A phenylalanine on a loop of bacterial phosphopantetheine adenylyltransferase, an enzyme of coenzyme A synthesis, marked the site where this nanobody was modelled. Every structure and outcome described here came from prediction, and nothing was measured in the laboratory.

Target sequence: MTSVIYPGTFDPITNGHLDIIERSAVIFPRVLVAVANSPSKKPLFSLEERVELVRQSVVHLSNVEVFGFSDLLANVIKQHNISAIIRGVRTTTDFEYELQLAALNRLLTKGVDSLFFPPAEKWAFVSSTIVREIYLHGGDVAELVPVPVFNALKAR

Starting nanobody: EVQLLESGGGEVQPGGSLRLSCAASGFTYPPDAMSWYRQAPGKQREWVSTISLFGVTSYAESVKGRFTISRDNAKNTLYLQMSSLRAEDTAVYYCATYTPNPRYPFSDDKVYWGQGTLVTVKP

Co-folded model of the target and the binder:
């Protein structure tokens, strides 16, 4: 069974992330969304909150699993017998960096390749950072995030 | 070196119009998104509007129907057309840009800010 992993911090998960997860779930029989421990000194949501928000956002997808991790991604890939790494790409992504990262991951995982997904054009700008900036400055992010995330932001 | 330079601010009568510009330089690629924020005296900075590289726009409720955001990707310039201006629109207006951070591109963008341009709507 082909399994792919989509790693990220997801603070919070956005409709850009969800678009990539949904498209991956159509193509692959098993998608693991791996929520990374944040290096940020002030994350908006804790690791446990981020994992739960991702789970709630993907309940409609039967072949998606969600978990948090703090280990090296290569170890997580080996532990879960992963076939490929999903990377979201945007029009301003530093592609030389992405190629170097893919090569390093291939070396560390004994040949696991990276697959690159651009989001739909309407979601291409949507990142956790822009969501956090708009929210913290009094803006409405309801159209940028899944409903569970919007509800969590409103309850803060 | 990234630089954002706002212009077009000034004094205007209630009901008047102004057009703000933000010239962005130092980017290898056009920013994925650009925004206007504003800060009135004694108040916290608030979000006004955002436009994506592909022209997807969003607005704060307080400015819908009166403000129009646009960008010229060839000139790497952001605009805000403001009309039906009110006293509450008096603020310093700031340009912001968002670009991917390589580690997790959709999670941790780099944010750059301009120095601001003052808009004053006379009583």
């Amino acid at each position: 069974m082909t399994s792919v992993i989509y790693p990220g911090t997801f603070d919070p998960i956005t409709n850009g992330h969800l678009d990539i997860i949904e498209r991956s779930a159509v193509i692959f029989p098993r998608v693991l969304v791996a929520v990374a421990n944040s290096p940020s000194k002030k994350p908006l949501f804790s690791l446990e909150e981020r994992v739960e928000l991702v789970r709630q956002s993907v309940v409609h997808l039967s072949n998606v699993e969600v978990f948090g991790f703090s280990d090296l991604l290569a170890n997580v890939i080996k532990q879960h017998n992963i076939s490929a790494i999903i990377r979201g790409v945007r029009t301003t992504t530093d592609f030389e960096y992405e190629l170097q990262l893919a090569a390093l991951n291939r070396l560390l995982t004994k040949g696991v390749d990276s697959l690159f997904f651009p989001p739909a054009e309407k979601w291409a700008f949507v990142s956790s950072t822009i969501v956090r900036e708009i929210y913290l400055h009094g803006g409405d992010v309801a159209e940028l995030v899944p409903v569970p995330v919007f509800n969590a932001l409103k309850a803060r | 070196e990234v630089q954002l330079l706002e212009s077009g601010g000034g004094e205007v009568q209630p009901g008047g119009s102004l057009r703000l510009s933000c010239a962005a330089s130092g980017f290898t690629y056009p920013p994925d998104a650009m925004s206007w924020y504003r800060q009135a005296p004694g108040k916290q900075r608030e979000w006004v509007s955002t436009i994506s590289l592909f022209g997807v726009t969003s607005y704060a409720e307080s400015v819908k129907g009166r403000f129009t955001i646009s960008r010229d990707n060839a000139k790497n310039t952001l605009y805000l057309q403001m009309s039906s201006l009110r006293a509450e629109d008096t603020a310093v207006y700031y340009c912001a840009t968002y670009t991917p951070n390589p580690r997790y591109p959709f999670s941790d963008d780099k944010v750059y800010w301009g120095q601001g341009t003052l808009v004053t709507v006379k009583p």

That phenylalanine, F125, lay against the binder's CDR1 and CDR2. The framework met target H137, while CDR3 reached past target R90 to P7, G8 and T9. Numbering is sequential along each chain, with no antibody scheme. All mutations were in the binder, and each design was built on and compared with the best one so far, called the template.

## Design 1: A33I

A33 in CDR1 rested its methyl group on target F125. Replacing it with isoleucine was predicted to be very harmful. No reliable complex emerged, possibly because a branched side chain could not fit so close to the ring.

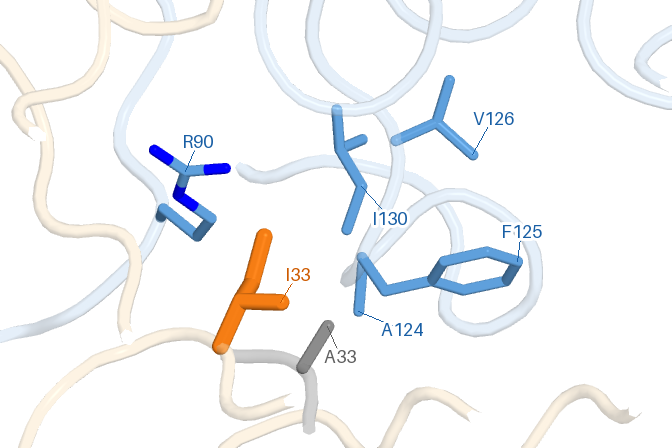
A33I near target F125 and I130, with the old side chain gray, the new one orange and target residues blue. Each close-up shows one of several predicted models, with close polar atoms joined by dashes; the description keeps to bonds found in a majority of the models.

## Design 2: D109F

D109 in CDR3 formed a salt bridge with target R90 and hydrogen bonds with S127 and T129. Phenylalanine here was predicted to be severely harmful. The binder had no dependable placement, probably because the ring added bulk and could replace none of the carboxylate's polar interactions.

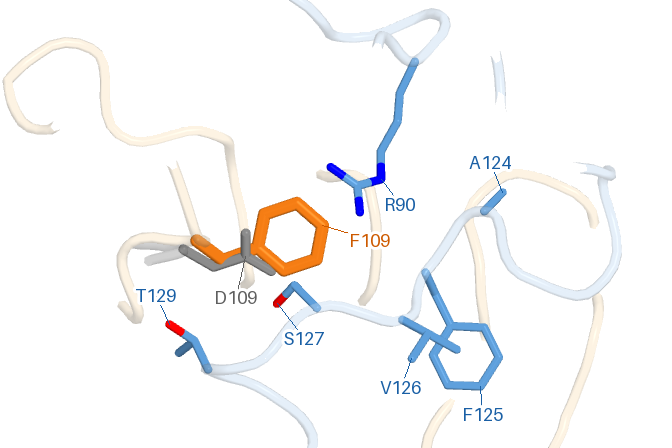
D109F among target R90, S127 and T129.

## Design 3: Y98L

The ring of Y98 in CDR3 lay across I130 and E133 on a target helix. The change to leucine was predicted to be harmful. L98 kept target I130 but exchanged E133 for T129, suggesting that it covered the helix less well.

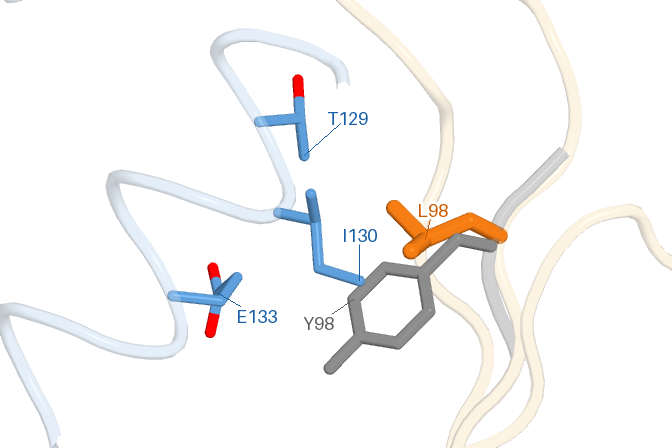
Y98L beside target T129, I130 and E133.

## Design 4: S52R

S52 in CDR2 was another small residue against target F125. The prediction for arginine was strongly harmful, with no convincing binding mode. A long, charged side chain probably had too little room beside the ring.

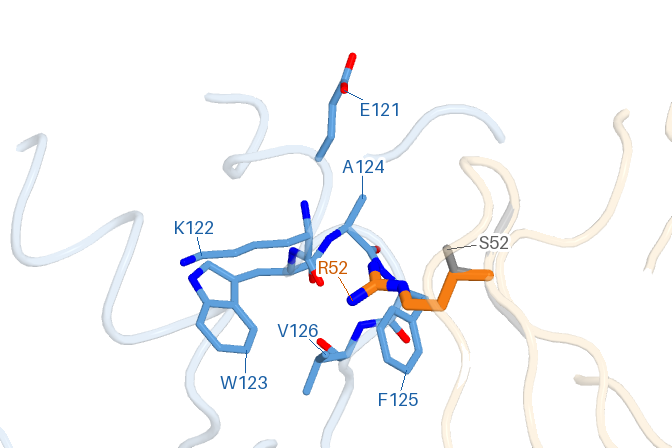
S52R laid onto the template's pose, near target E121, K122 and F125.

## Design 5: Y98W

Tryptophan replaced Y98, the partner of target I130 and E133. This was predicted to be very harmful, and the complex became uncertain. Together with the leucine result, it suggested a space suited to one aromatic ring.

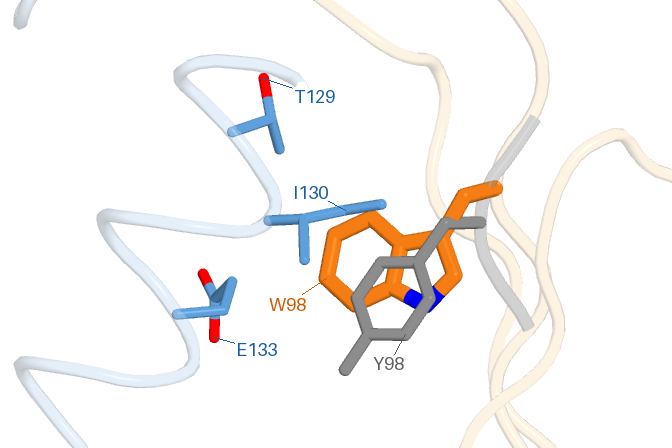
Y98W with target T129, I130 and E133.

## Design 6: S52T

Threonine added a methyl group to S52, next to target F125. The addition was predicted to be harmful. T52 still touched F125 and binder W113 gained target H137, but binder A33 lost its contact with F125. As with arginine, extra bulk may have disturbed a close fit.

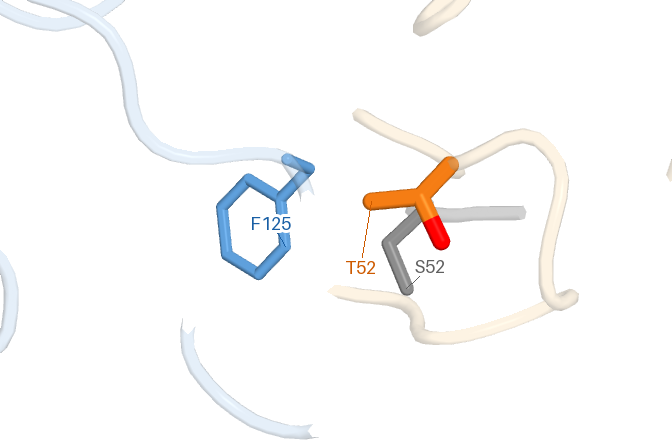
S52T against target F125.

## Design 7: R103S/S107N

In CDR3, R103 made a backbone hydrogen bond to target R87, and S107 hydrogen-bonded to target T9, H17 and T129. The pair of mutations was predicted to be harmless but no improvement, so the template stayed. S103 grazed target Y97, N107 bonded to the backbone of target P7, and binder F106 lost target H17, G88 and V89. Gains and losses may have cancelled.

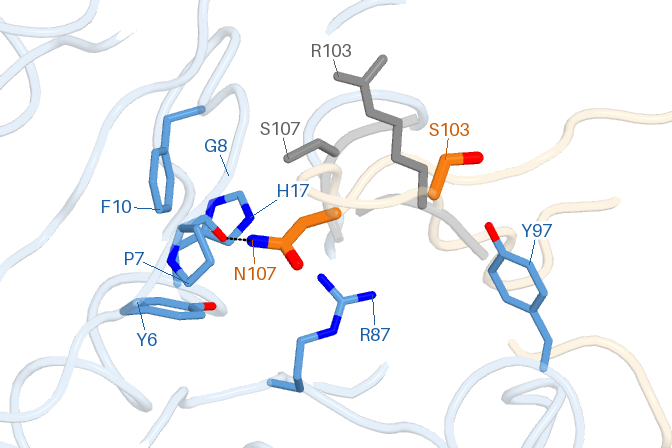
R103S/S107N near target P7, H17, R87 and Y97.

## Design 8: R103Y

R103, with its backbone bond to target R87, was changed alone to tyrosine. The mutation was predicted to be harmful. Y103 only brushed target R87 and Y97. Design 7 had lost the same bond at no net cost, so the contacts did not fully explain this result.

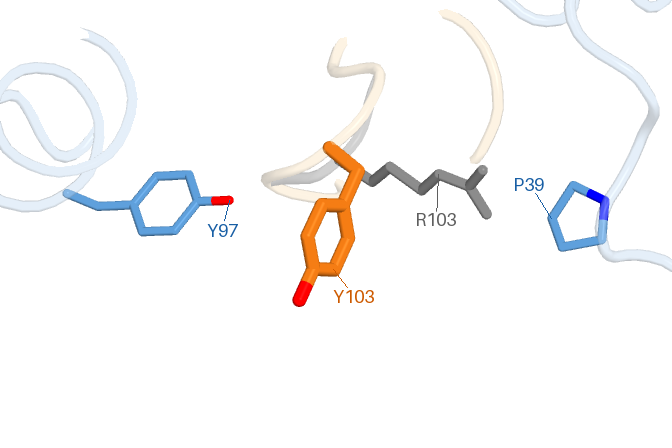
R103Y with target P39 and Y97.

## Design 9: D108E

D108 in CDR3 formed a salt bridge with target R132. Lengthening it to glutamate was predicted to be helpful, and this design became the template. E108 kept the same bridge. The extra methylene may have let the charges meet with less strain on the loop.

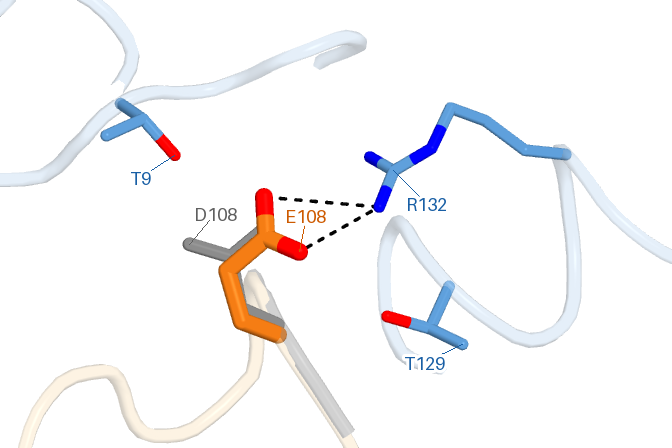
D108E beside target T9, T129 and R132.

## Design 10: P102D/S107R

In the new template's CDR3, P102 lay against target D94 and Y97, while S107 bonded to target T9 and T129. Together the mutations were predicted to be highly harmful, leaving no trustworthy pose. Repulsion from target D94, lost proline rigidity or arginine's bulk could each have contributed.

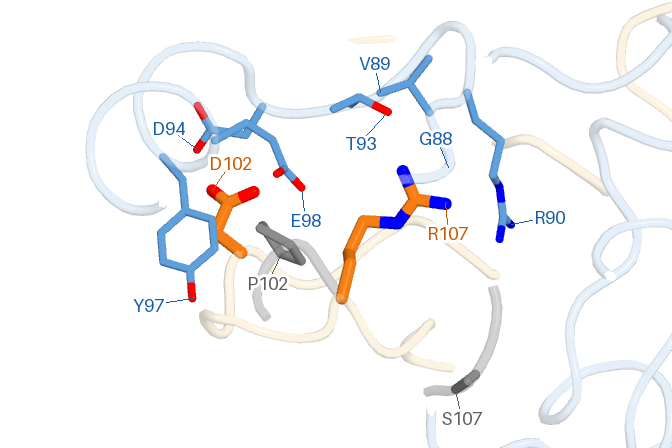
P102D/S107R laid onto the template's pose, near target R90, D94 and Y97.

## Design 11: Y104S/S107T

Y104 in CDR3 touched target P39 in this template, and S107 held target T9 and T129. The combination was predicted to be harmless, but brought no gain and was not kept. S104 had no stable partner, and T107 only skimmed target R87, G88 and R90. Binder R45 gained a hydrogen bond to target H137, and binder F106 traded target H17 for P7, so rearrangement may have offset the lost bonds.

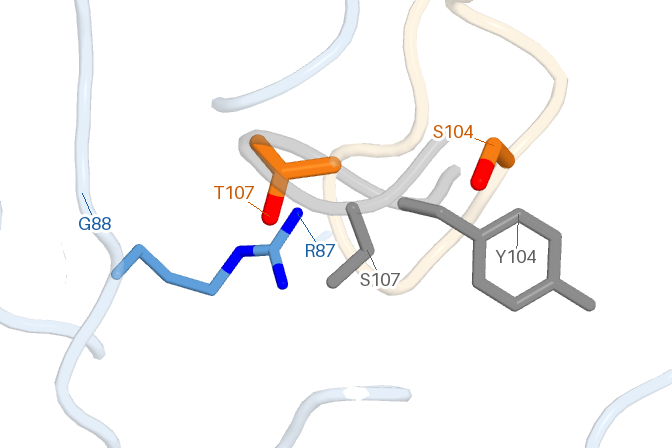
Y104S/S107T near target R87 and G88, with the old binder laid onto the new pose.

## Design 12: P105L

P105 in CDR3 sat against target R87. Leucine in its place was predicted to be harmful. L105 reached target L101, while binder F106 left target H17 and I20 for P7. Proline's restricted backbone may have shaped the loop in a way that new hydrophobic contacts could not replace.

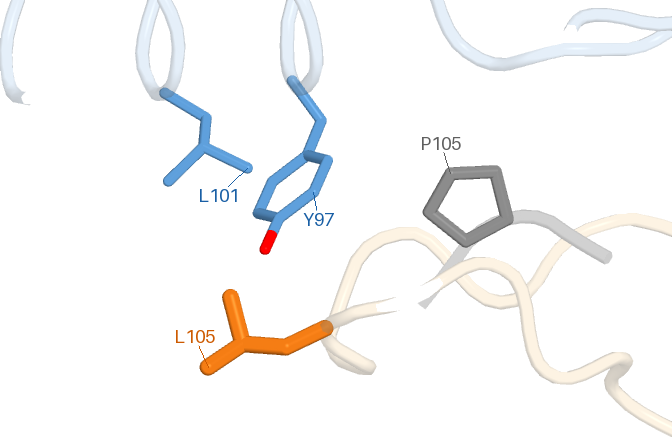
P105L near target Y97 and L101, with the old binder laid onto the new pose.

## Design 13: F54G/Y104S

F54 in CDR2 leaned on target E121, and Y104 on target P39. Removing both rings was predicted to be helpful, and both mutations joined D108E in the template. G54 scarcely reached E121, and S104 had no lasting contact. The pose shifted, with binder F106 leaving target H17 and I20 for P7, G8 and A36. Smaller side chains may have allowed better seating, though neither mutation was tested alone.

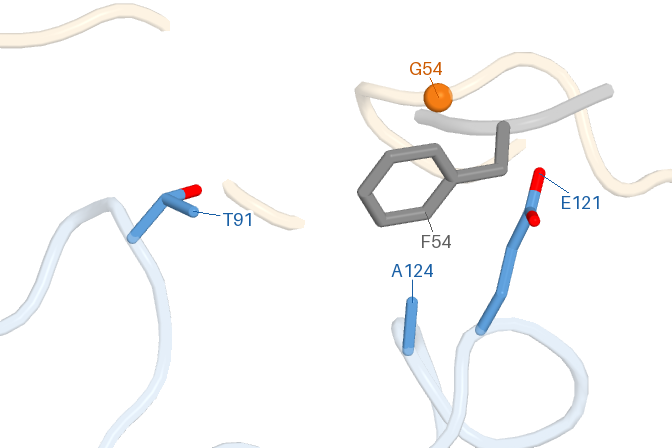
F54G near target T91, E121 and A124.

## Design 14: D32W/D109S

D32 in CDR1 and D109 in CDR3 both formed salt bridges with target R90. D32 also hydrogen-bonded to target T92, and D109 to target S127 and T129. Replacing both was predicted to be very harmful. W32 lay against target R90, T91, S127 and I130, and S109 kept target T129, but both bridges were gone. The new packing apparently could not make up for the charge pairing, although each mutation's share was unknown.

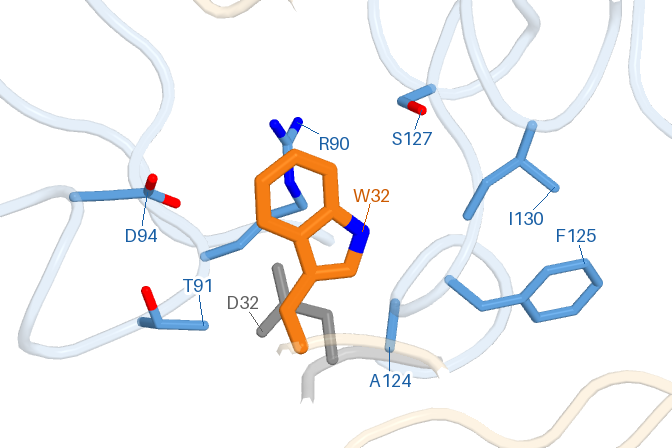
D32W among target R90, T91, S127 and I130.

## Design 15: Y98R/F106G

Y98 covered target I130 and E133, while F106 nestled among target P7, G8, A36 and F69. This double mutation was predicted to be severely harmful, and no credible complex remained. Losing aromatic packing at two CDR3 positions was a likely cause, but the effects could not be separated.

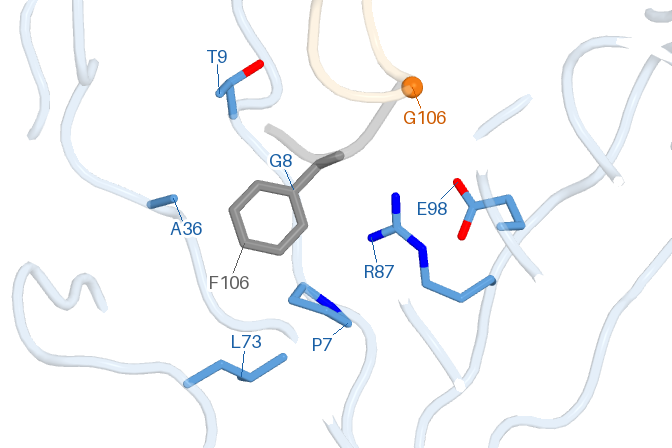
F106G near target P7, G8, T9 and A36.

## Design 16: S58L

S58 in CDR2 made only glancing contact with target F125. Leucine was predicted to be helpful and was carried into the template. L58 packed against both F125 and L144 of the target, probably extending the hydrophobic patch over a gap that serine could not span.

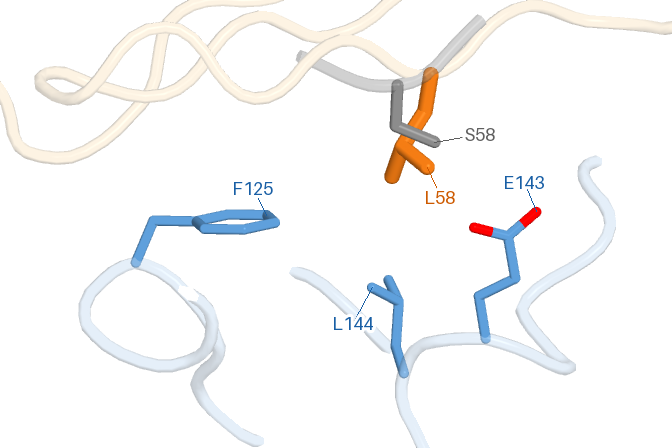
S58L beside target F125, E143 and L144.

## Design 17: E108W

By now E108 hydrogen-bonded to target T9 and T129 as well as pairing with R132. A tryptophan there was predicted to be harmful. W108 found no steady partner, and binder P100 lost target R90, although binder V111 gained target E133. This polar spot seemed to suit an acid, particularly the longer one.

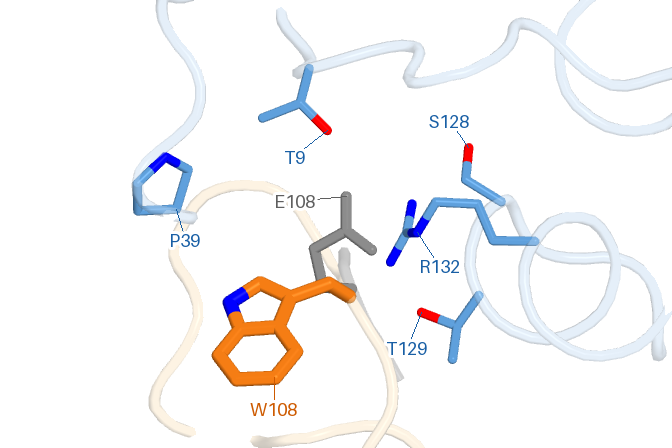
E108W near target T9, T129 and R132.

## The best design and what the target favored

Design 16 was the best overall. It carried F54G/S58L/Y104S/D108E, a set predicted to be very helpful relative to the start, and its interface was modelled with confidence.

Final sequence: EVQLLESGGGEVQPGGSLRLSCAASGFTYPPDAMSWYRQAPGKQREWVSTISLGGVTLYAESVKGRFTISRDNAKNTLYLQMSSLRAEDTAVYYCATYTPNPRSPFSEDKVYWGQGTLVTVKP

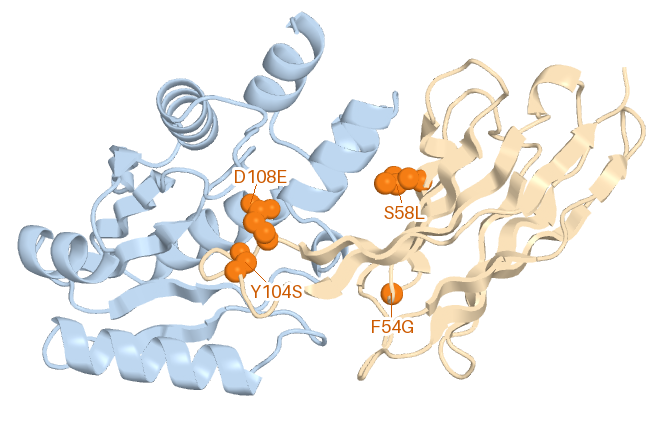
The final complex, with the target pale blue, the binder pale orange and side chains that differ from the start as orange spheres.

The predictions favored acids facing the target's arginines: binder D32 and D109 at R90, and glutamate at binder position 108 for R132. Around target F125, they favored small residues at binder positions 33 and 52, with leucine at 58 reaching on to target L144. Binder Y98 suited the helix at target I130, and binder F106 occupied the patch at target P7 and A36, though it was never mutated alone. Framework Y37, R45, W47 and W113 surrounded target H137 but went untested.

Small residues at binder positions 54 and 104 were favored as a pair, and proline was preferred to leucine at 105. The changes to avoid, according to the predictions, were added bulk at 33 or 52, leucine or tryptophan at 98, tyrosine at 103, and aromatic rings in place of the salt-bridging acids.